Designing a minibinder against a flagellar basal-body/hook protein

The target is the flagellar basal-body/hook protein C-terminal domain-containing protein from Oceanospirillales.

Target sequence: MNLGSTSGSTFSIATAGIQQSTDQVKQAAQQVVEATTARPAQGTVEVTDALIKLKEGEQGVAANAKVLEAADKQIGTLLDIEA

Starting binder sequence: MKKSEKLKLKKKVLKIRKKLEKTVIGKPLGEVSEVASRLEARLSSPGGGETPALIKLALKPVKKVFQLTTNVDNRIIKENEEMEKEIEELKKKS

Computed backbone of the complex, before any changes:
């Protein structure tokens, strides 16, 4: 990877991914609260959809956390090599 | 790379990483914590039928996200502290 713009892009990608996945978790969790408050029959179906979205968001956070960790290691390696 | 250039680079990187610590991890962590609190409050409120079980199912992935985000936050904080220590050592050896 190139140091300048690539390093900045990697952090931006990981940052956006974590924020996007966290937003999905937030929205799906709010959907669970609303569905379980409003109507049990419809709430059961919509809660299932929300639970799936929560799991997808969890996996997204985990994946983007790994991307951020990789970017950190690349930056740390570049700083050590440049000695 | 010269010591002075290495020091400048490390300071710039640290500045960026501290901004990441606050905006990327701190803010999402607070938002996930708020969502978890809302779900837990639903468990404590009067509710019938399957609502408590469904809320508990939703809490598992939310708490996992909180754990993952906390782990990333702690890692970034630790690395930022190590970089600050390296900068201090470079200043002393200069």

All structures and binding outcomes here are computer predictions, not measurements.

1. Problem: Judge the binder with T23E and T51D: does predicted binding drop? Solution: Yes, it drops. On the binder's second helix, Thr51 rests against target Thr36, a contact that aspartate loses. Binder Arg42 also loses its hydrogen bond to that threonine's backbone. Position 23, on the first helix, only grazes target Gln19 either way. A charge may be a poor substitute for threonine's packing at 51, but the edits are not tested apart. The starting design remains the running best.

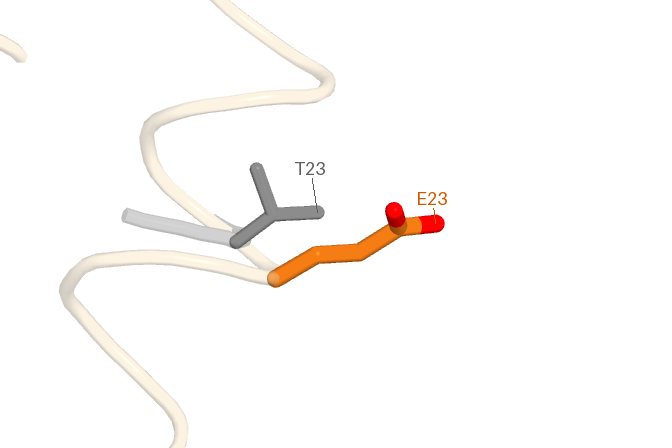
The T23E edit, old side chain gray and new orange, with no target residue (blue in other close-ups) near enough to draw. Each close-up shows one of several predicted models, with close polar atoms joined by dashes; the description keeps to bonds found in a majority of the models.

2. Problem: Relative to the running best, is the L9R design predicted to bind more tightly or more loosely? Solution: Neither; predicted affinity is about the same, and the edit is not kept. Arginine meets target Leu79 from the first helix as leucine does, probably through the hydrocarbon stretch of its side chain.

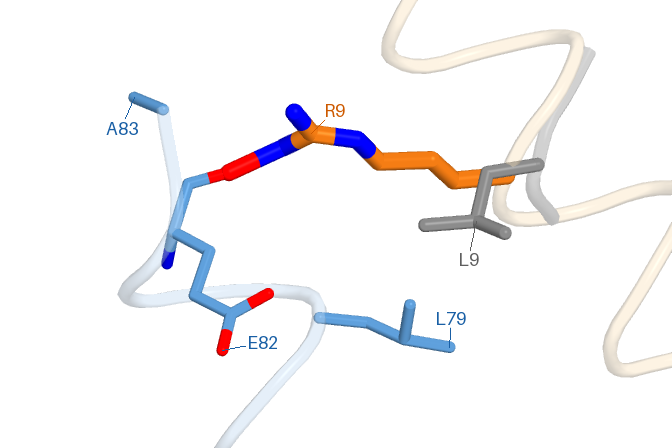
L9R with target Leu79, Glu82 and Ala83.

3. Problem: Suppose L9M and L57I are introduced. What happens to binding? Solution: Predicted binding stays put. Methionine at 9 only brushes target Leu79, while isoleucine at 57, on the second helix, preserves the hydrophobic contact with target Leu51. Both sites seem to tolerate a similar nonpolar residue. Neither edit is carried forward.

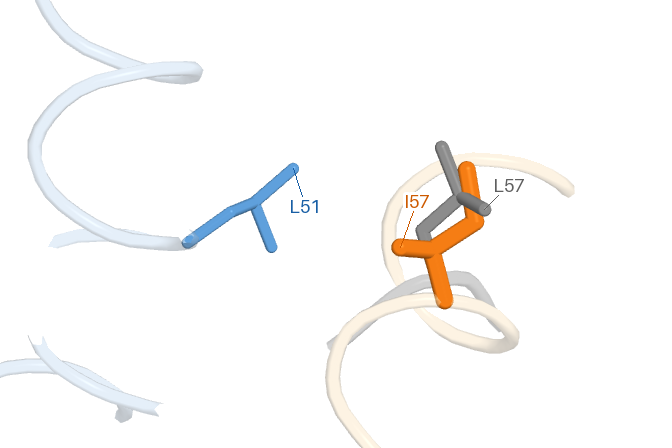
L57I with target Leu51.

4. Problem: Do R17P and V62K reduce the binder's predicted affinity? Solution: Yes, they reduce it greatly, and both are discarded. The binder can no longer be placed reliably on the target. In the running best, Arg17 forms a salt bridge with target Asp72, and Val62 lies just within reach of target Val25, Ala29 and Leu54. Proline removes the charge and may distort the first helix, while lysine brings a charge from the second helix toward a nonpolar patch. Either could be responsible.

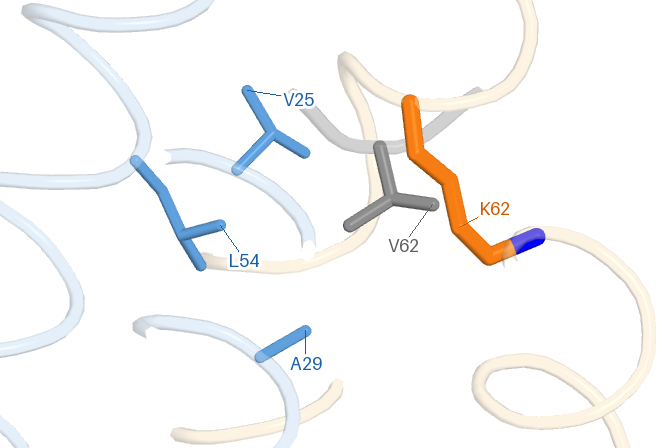
V62K, laid onto the earlier design's pose, with target Val25, Ala29 and Leu54.

5. Problem: Judge the design with M1S and E31D: does predicted binding drop? Solution: No, it climbs. On the first helix, Glu31 sits near the like-charged target Asp23. The shorter aspartate still has that neighbour, but also settles against target Lys26 and forms a salt bridge with it. Binder position 1, in a loop, has no stable contact before or after, so the bridge is a plausible, unproven explanation. Both edits enter the running best.

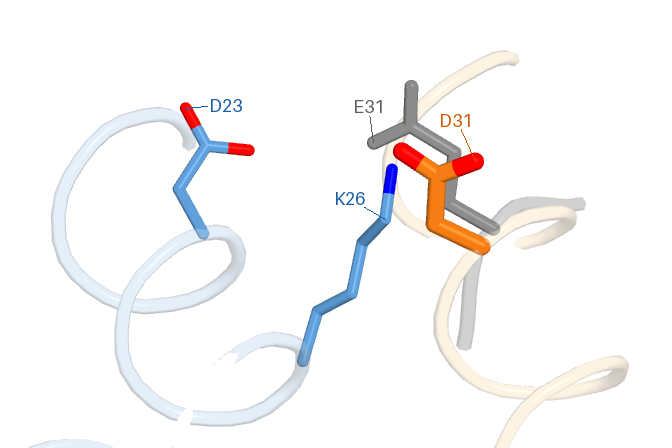
E31D with target Asp23 and Lys26.

6. Problem: Against the running best, do I16M and K64T make a tighter or a looser binder? Solution: Neither; modelled affinity is roughly level. Position 16, on the first helix, has no lasting target contact with either side chain. On the second helix, threonine at 64 leans on target Glu58 as lysine does, which suggests that a positive charge is not essential there. The edits are left behind.

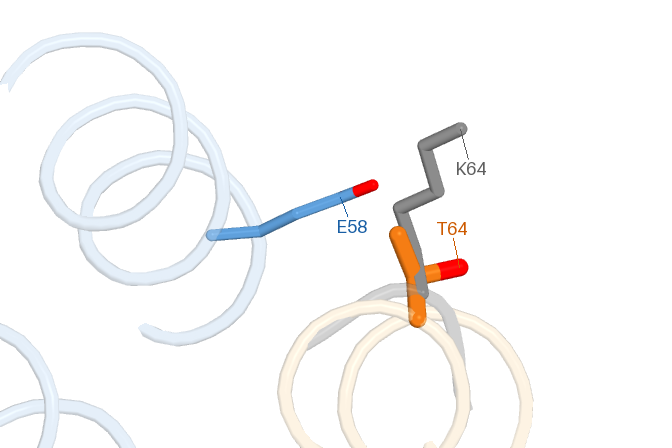
K64T with target Glu58.

7. Problem: What happens to binding if R75M is introduced? Solution: Predicted binding hardly moves, and the running best stands. Arg75, on the binder's second helix, lies against target Glu69 and near the like-charged target Lys73. Methionine keeps the packing and removes the charge, so any repulsion seems minor or is offset by something else.

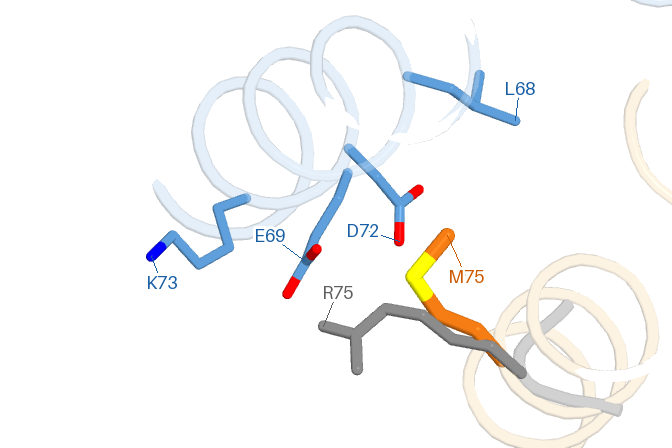
R75M with target Leu68, Glu69, Asp72 and Lys73.

8. Problem: Do K2Y and V65G lower the computed affinity? Solution: Yes, sharply, and neither is kept. The model finds no dependable arrangement for the complex. Binder Lys2 has no stable target contact to lose, whereas Val65, on the second helix, nestles among target Val25, Glu58 and Val61. Glycine removes that side chain and tends to destabilize helices, making it the likelier cause, although the pair is tested only together.

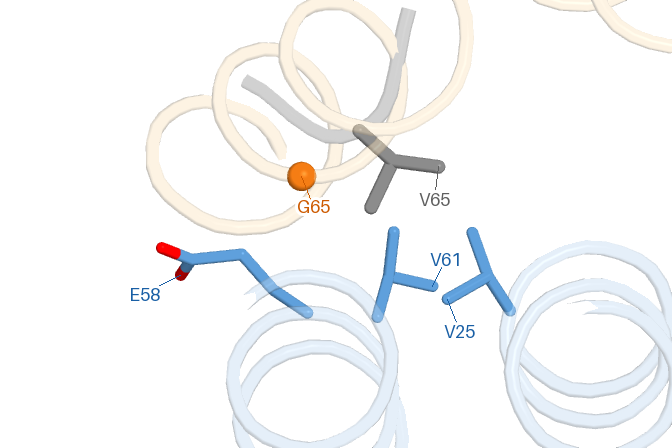
V65G, laid onto the earlier design's pose, with target Val25, Glu58 and Val61.

9. Problem: Judge the L39F design: does predicted binding fall? Solution: Yes, it falls. Leu39, on the binder's first helix, touches target Val32 and Val33. Phenylalanine keeps these and reaches target Ala29, and new contacts with target Thr36 appear elsewhere. The contacts therefore do not explain the loss; perhaps the rigid ring fits less comfortably. Leucine stays.

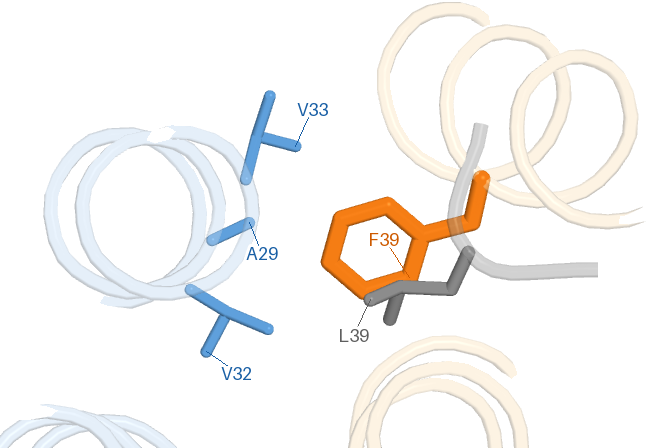
L39F with target Ala29, Val32 and Val33.

10. Problem: Relative to the running best, is the design with V35L and L54M tighter or looser? Solution: Looser, by prediction. On the first helix, leucine at 35 adds target Val25 to valine's contacts with target Lys26 and Ala29, but binder Asp31 loses its salt bridge to that lysine. On the second helix, position 54 meets target Val47 either way. Extra bulk at 35 may disturb the bridge, though L54M could also contribute. Both are dropped.

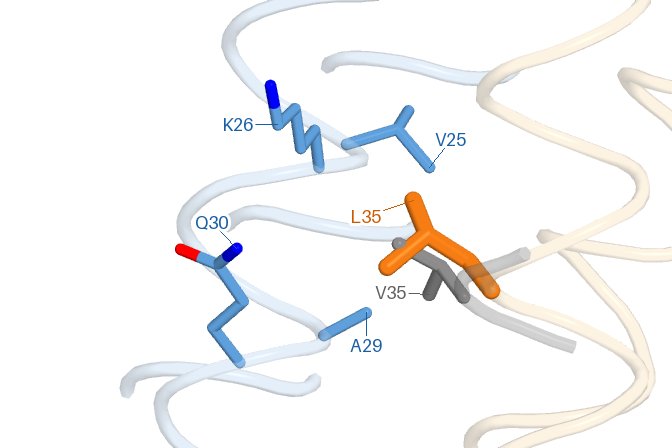
V35L with target Val25, Lys26, Ala29 and Gln30.

11. Problem: Suppose P61I is introduced. What happens to binding? Solution: Modelled binding stays about where it is. Isoleucine lies against target Leu54 and Glu58, as proline does. Removing a proline might be expected to help the second helix, but contacts shift elsewhere with no clear net benefit. The running best keeps Pro61.

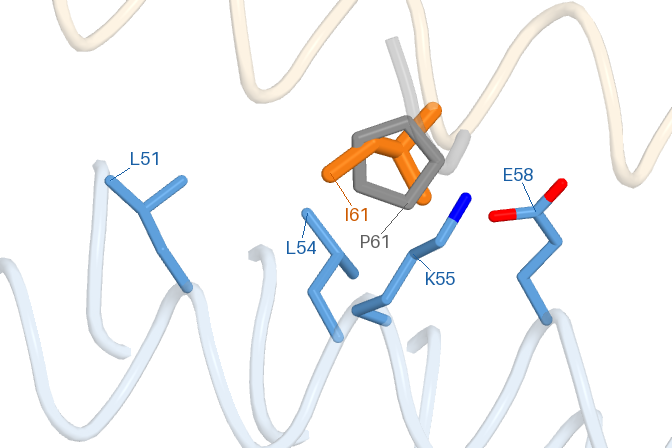
P61I with target Leu51, Leu54, Lys55 and Glu58.

12. Problem: Do R17H and R42Q reduce predicted affinity? Solution: Yes, they reduce it, and both first-helix arginines stay. Histidine at 17 loses the salt bridge to target Asp72. Glutamine at 42 touches target Val33 but gives up arginine's hydrogen bonds to target Thr37 and the backbone of target Thr36. Arginine's reach and charge may matter at either site; this design cannot say which.

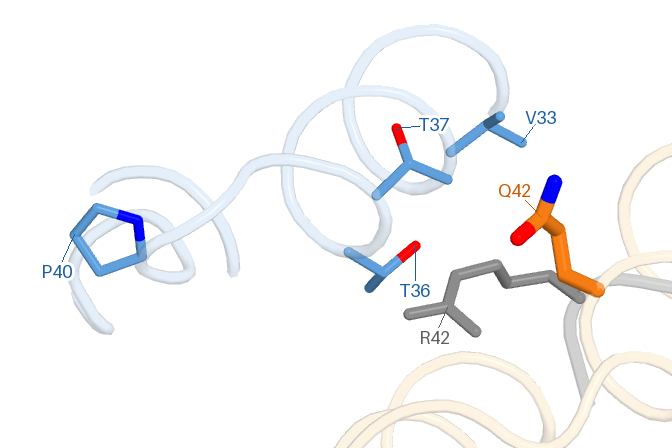
R42Q with target Val33, Thr36, Thr37 and Pro40.

13. Problem: Judge the design with K10E and V13W: does predicted binding drop? Solution: No, it holds steady. On the first helix, tryptophan at 13 trades valine's contact with target Leu79 for target Phe11 and Ile75. Glutamate at 10 rests on target Leu79, which lysine only skims. The packing appears rearranged without being improved, and neither edit is retained.

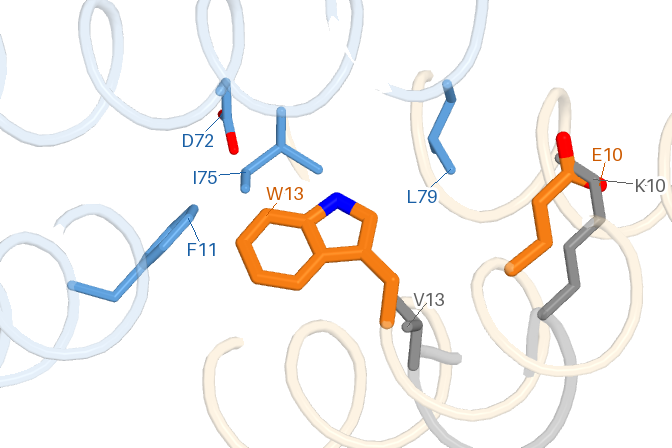
V13W and K10E with target Phe11, Asp72, Ile75 and Leu79.

14. Problem: Compared with the running best, is the R75D design tighter or looser? Solution: Neither; predicted affinity roughly matches. Aspartate loses arginine's packing against target Glu69 and finds no stable partner. Together with R75M, this suggests that position 75 contributes little overall. Arginine remains.

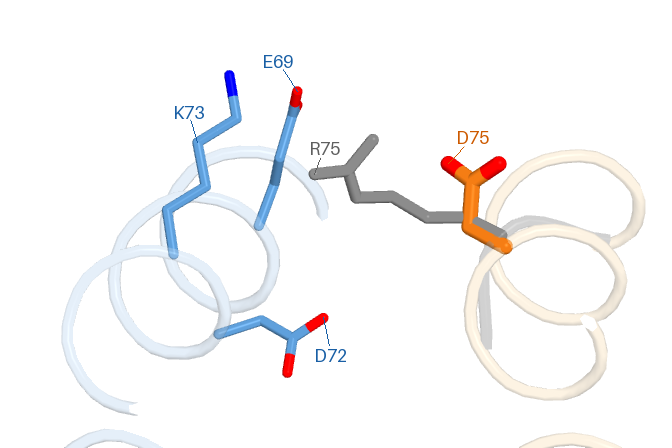
R75D with target Glu69, Asp72 and Lys73.

15. Problem: What happens to binding when K18E and P28N are introduced? Solution: Predicted binding increases, and both first-helix edits join the running best. Position 18 has no steady partner and position 28 touches target Thr22, before and after alike. Elsewhere, binder Lys10 gains contact with target Leu79, binder Arg17 with target Phe11, and binder Arg42 gains a hydrogen bond to target Thr36. Replacing proline may let the helix sit better along the target, but neither edit is tested alone.

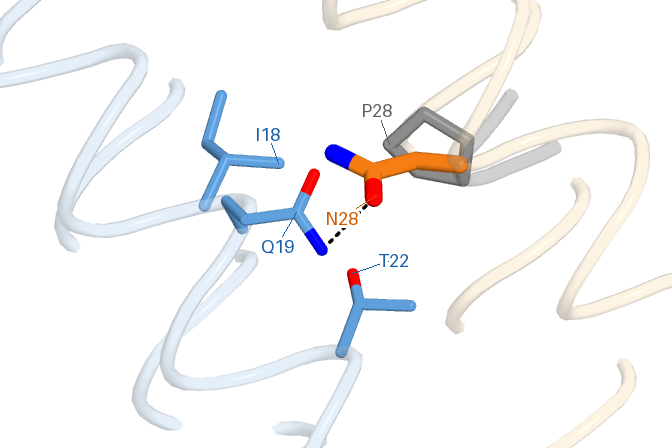
P28N with target Ile18, Gln19 and Thr22.

16. Problem: Does I16M alone reduce predicted affinity? Solution: No, it raises it, and the edit is kept. Where isoleucine has no stable contact, the longer, flexible methionine reaches target Phe11, and its sulfur-containing side chain generally suits an aromatic ring. In design 6 the same edit makes no such contact and the pair brings no gain. The benefit may depend on the edits from design 15, or K64T may have masked it.

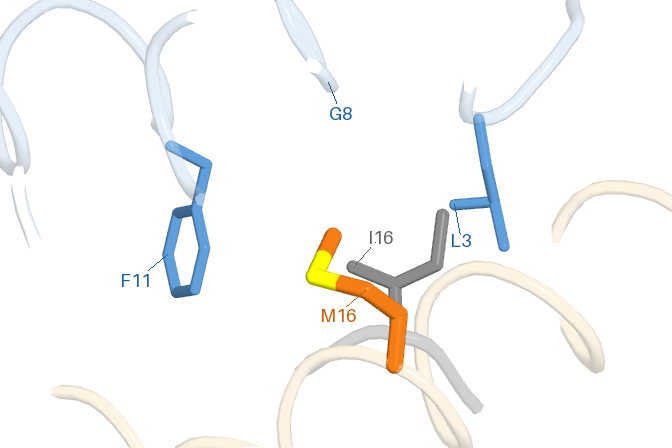
I16M with target Leu3, Gly8 and Phe11.

Design 16 is the best overall. It carries M1S, I16M, K18E, P28N and E31D, has a confidently modelled interface, and is predicted to bind far better than the start.

Final binder sequence: SKKSEKLKLKKKVLKMREKLEKTVIGKNLGDVSEVASRLEARLSSPGGGETPALIKLALKPVKKVFQLTTNVDNRIIKENEEMEKEIEELKKKS

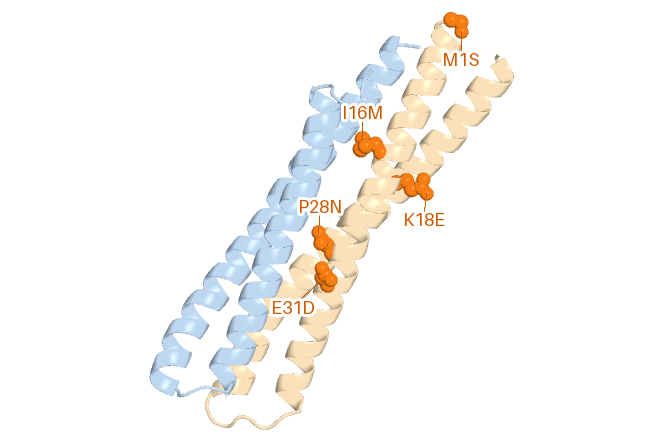
The whole final complex, target pale blue and binder pale orange, with side chains that differ from the start as orange spheres.

For this target, the predictions favor two helices that combine mostly nonpolar packing with well-placed salt bridges. On the binder's first helix, Met16 and Leu20 cover target Phe11, and Val24 and Ile25 meet target Thr15. The favored charges are a long, positive side chain at 17 for target Asp72 and a short acid at 31 for target Lys26. Asparagine at 28 is preferred to proline, at least alongside K18E. Arg42 and Thr51 seem worth keeping near target Val33 and Thr36, although the hydrogen bonds from Arg42 do not persist in the final model.

On the binder's second helix, hydrophobic Leu54, Leu57, Ala58, Val65, Leu68 and Val72 line the interface, though several are never varied. Binder positions 9, 10, 13, 57, 61, 64 and 75 accept the replacements tried with little predicted change.

The predictions disfavor phenylalanine at binder position 39. With less certainty, because the edits come in pairs, they also argue against proline or histidine at 17, extra bulk at 35, glutamine at 42, aspartate at 51, lysine at 62 and glycine at 65.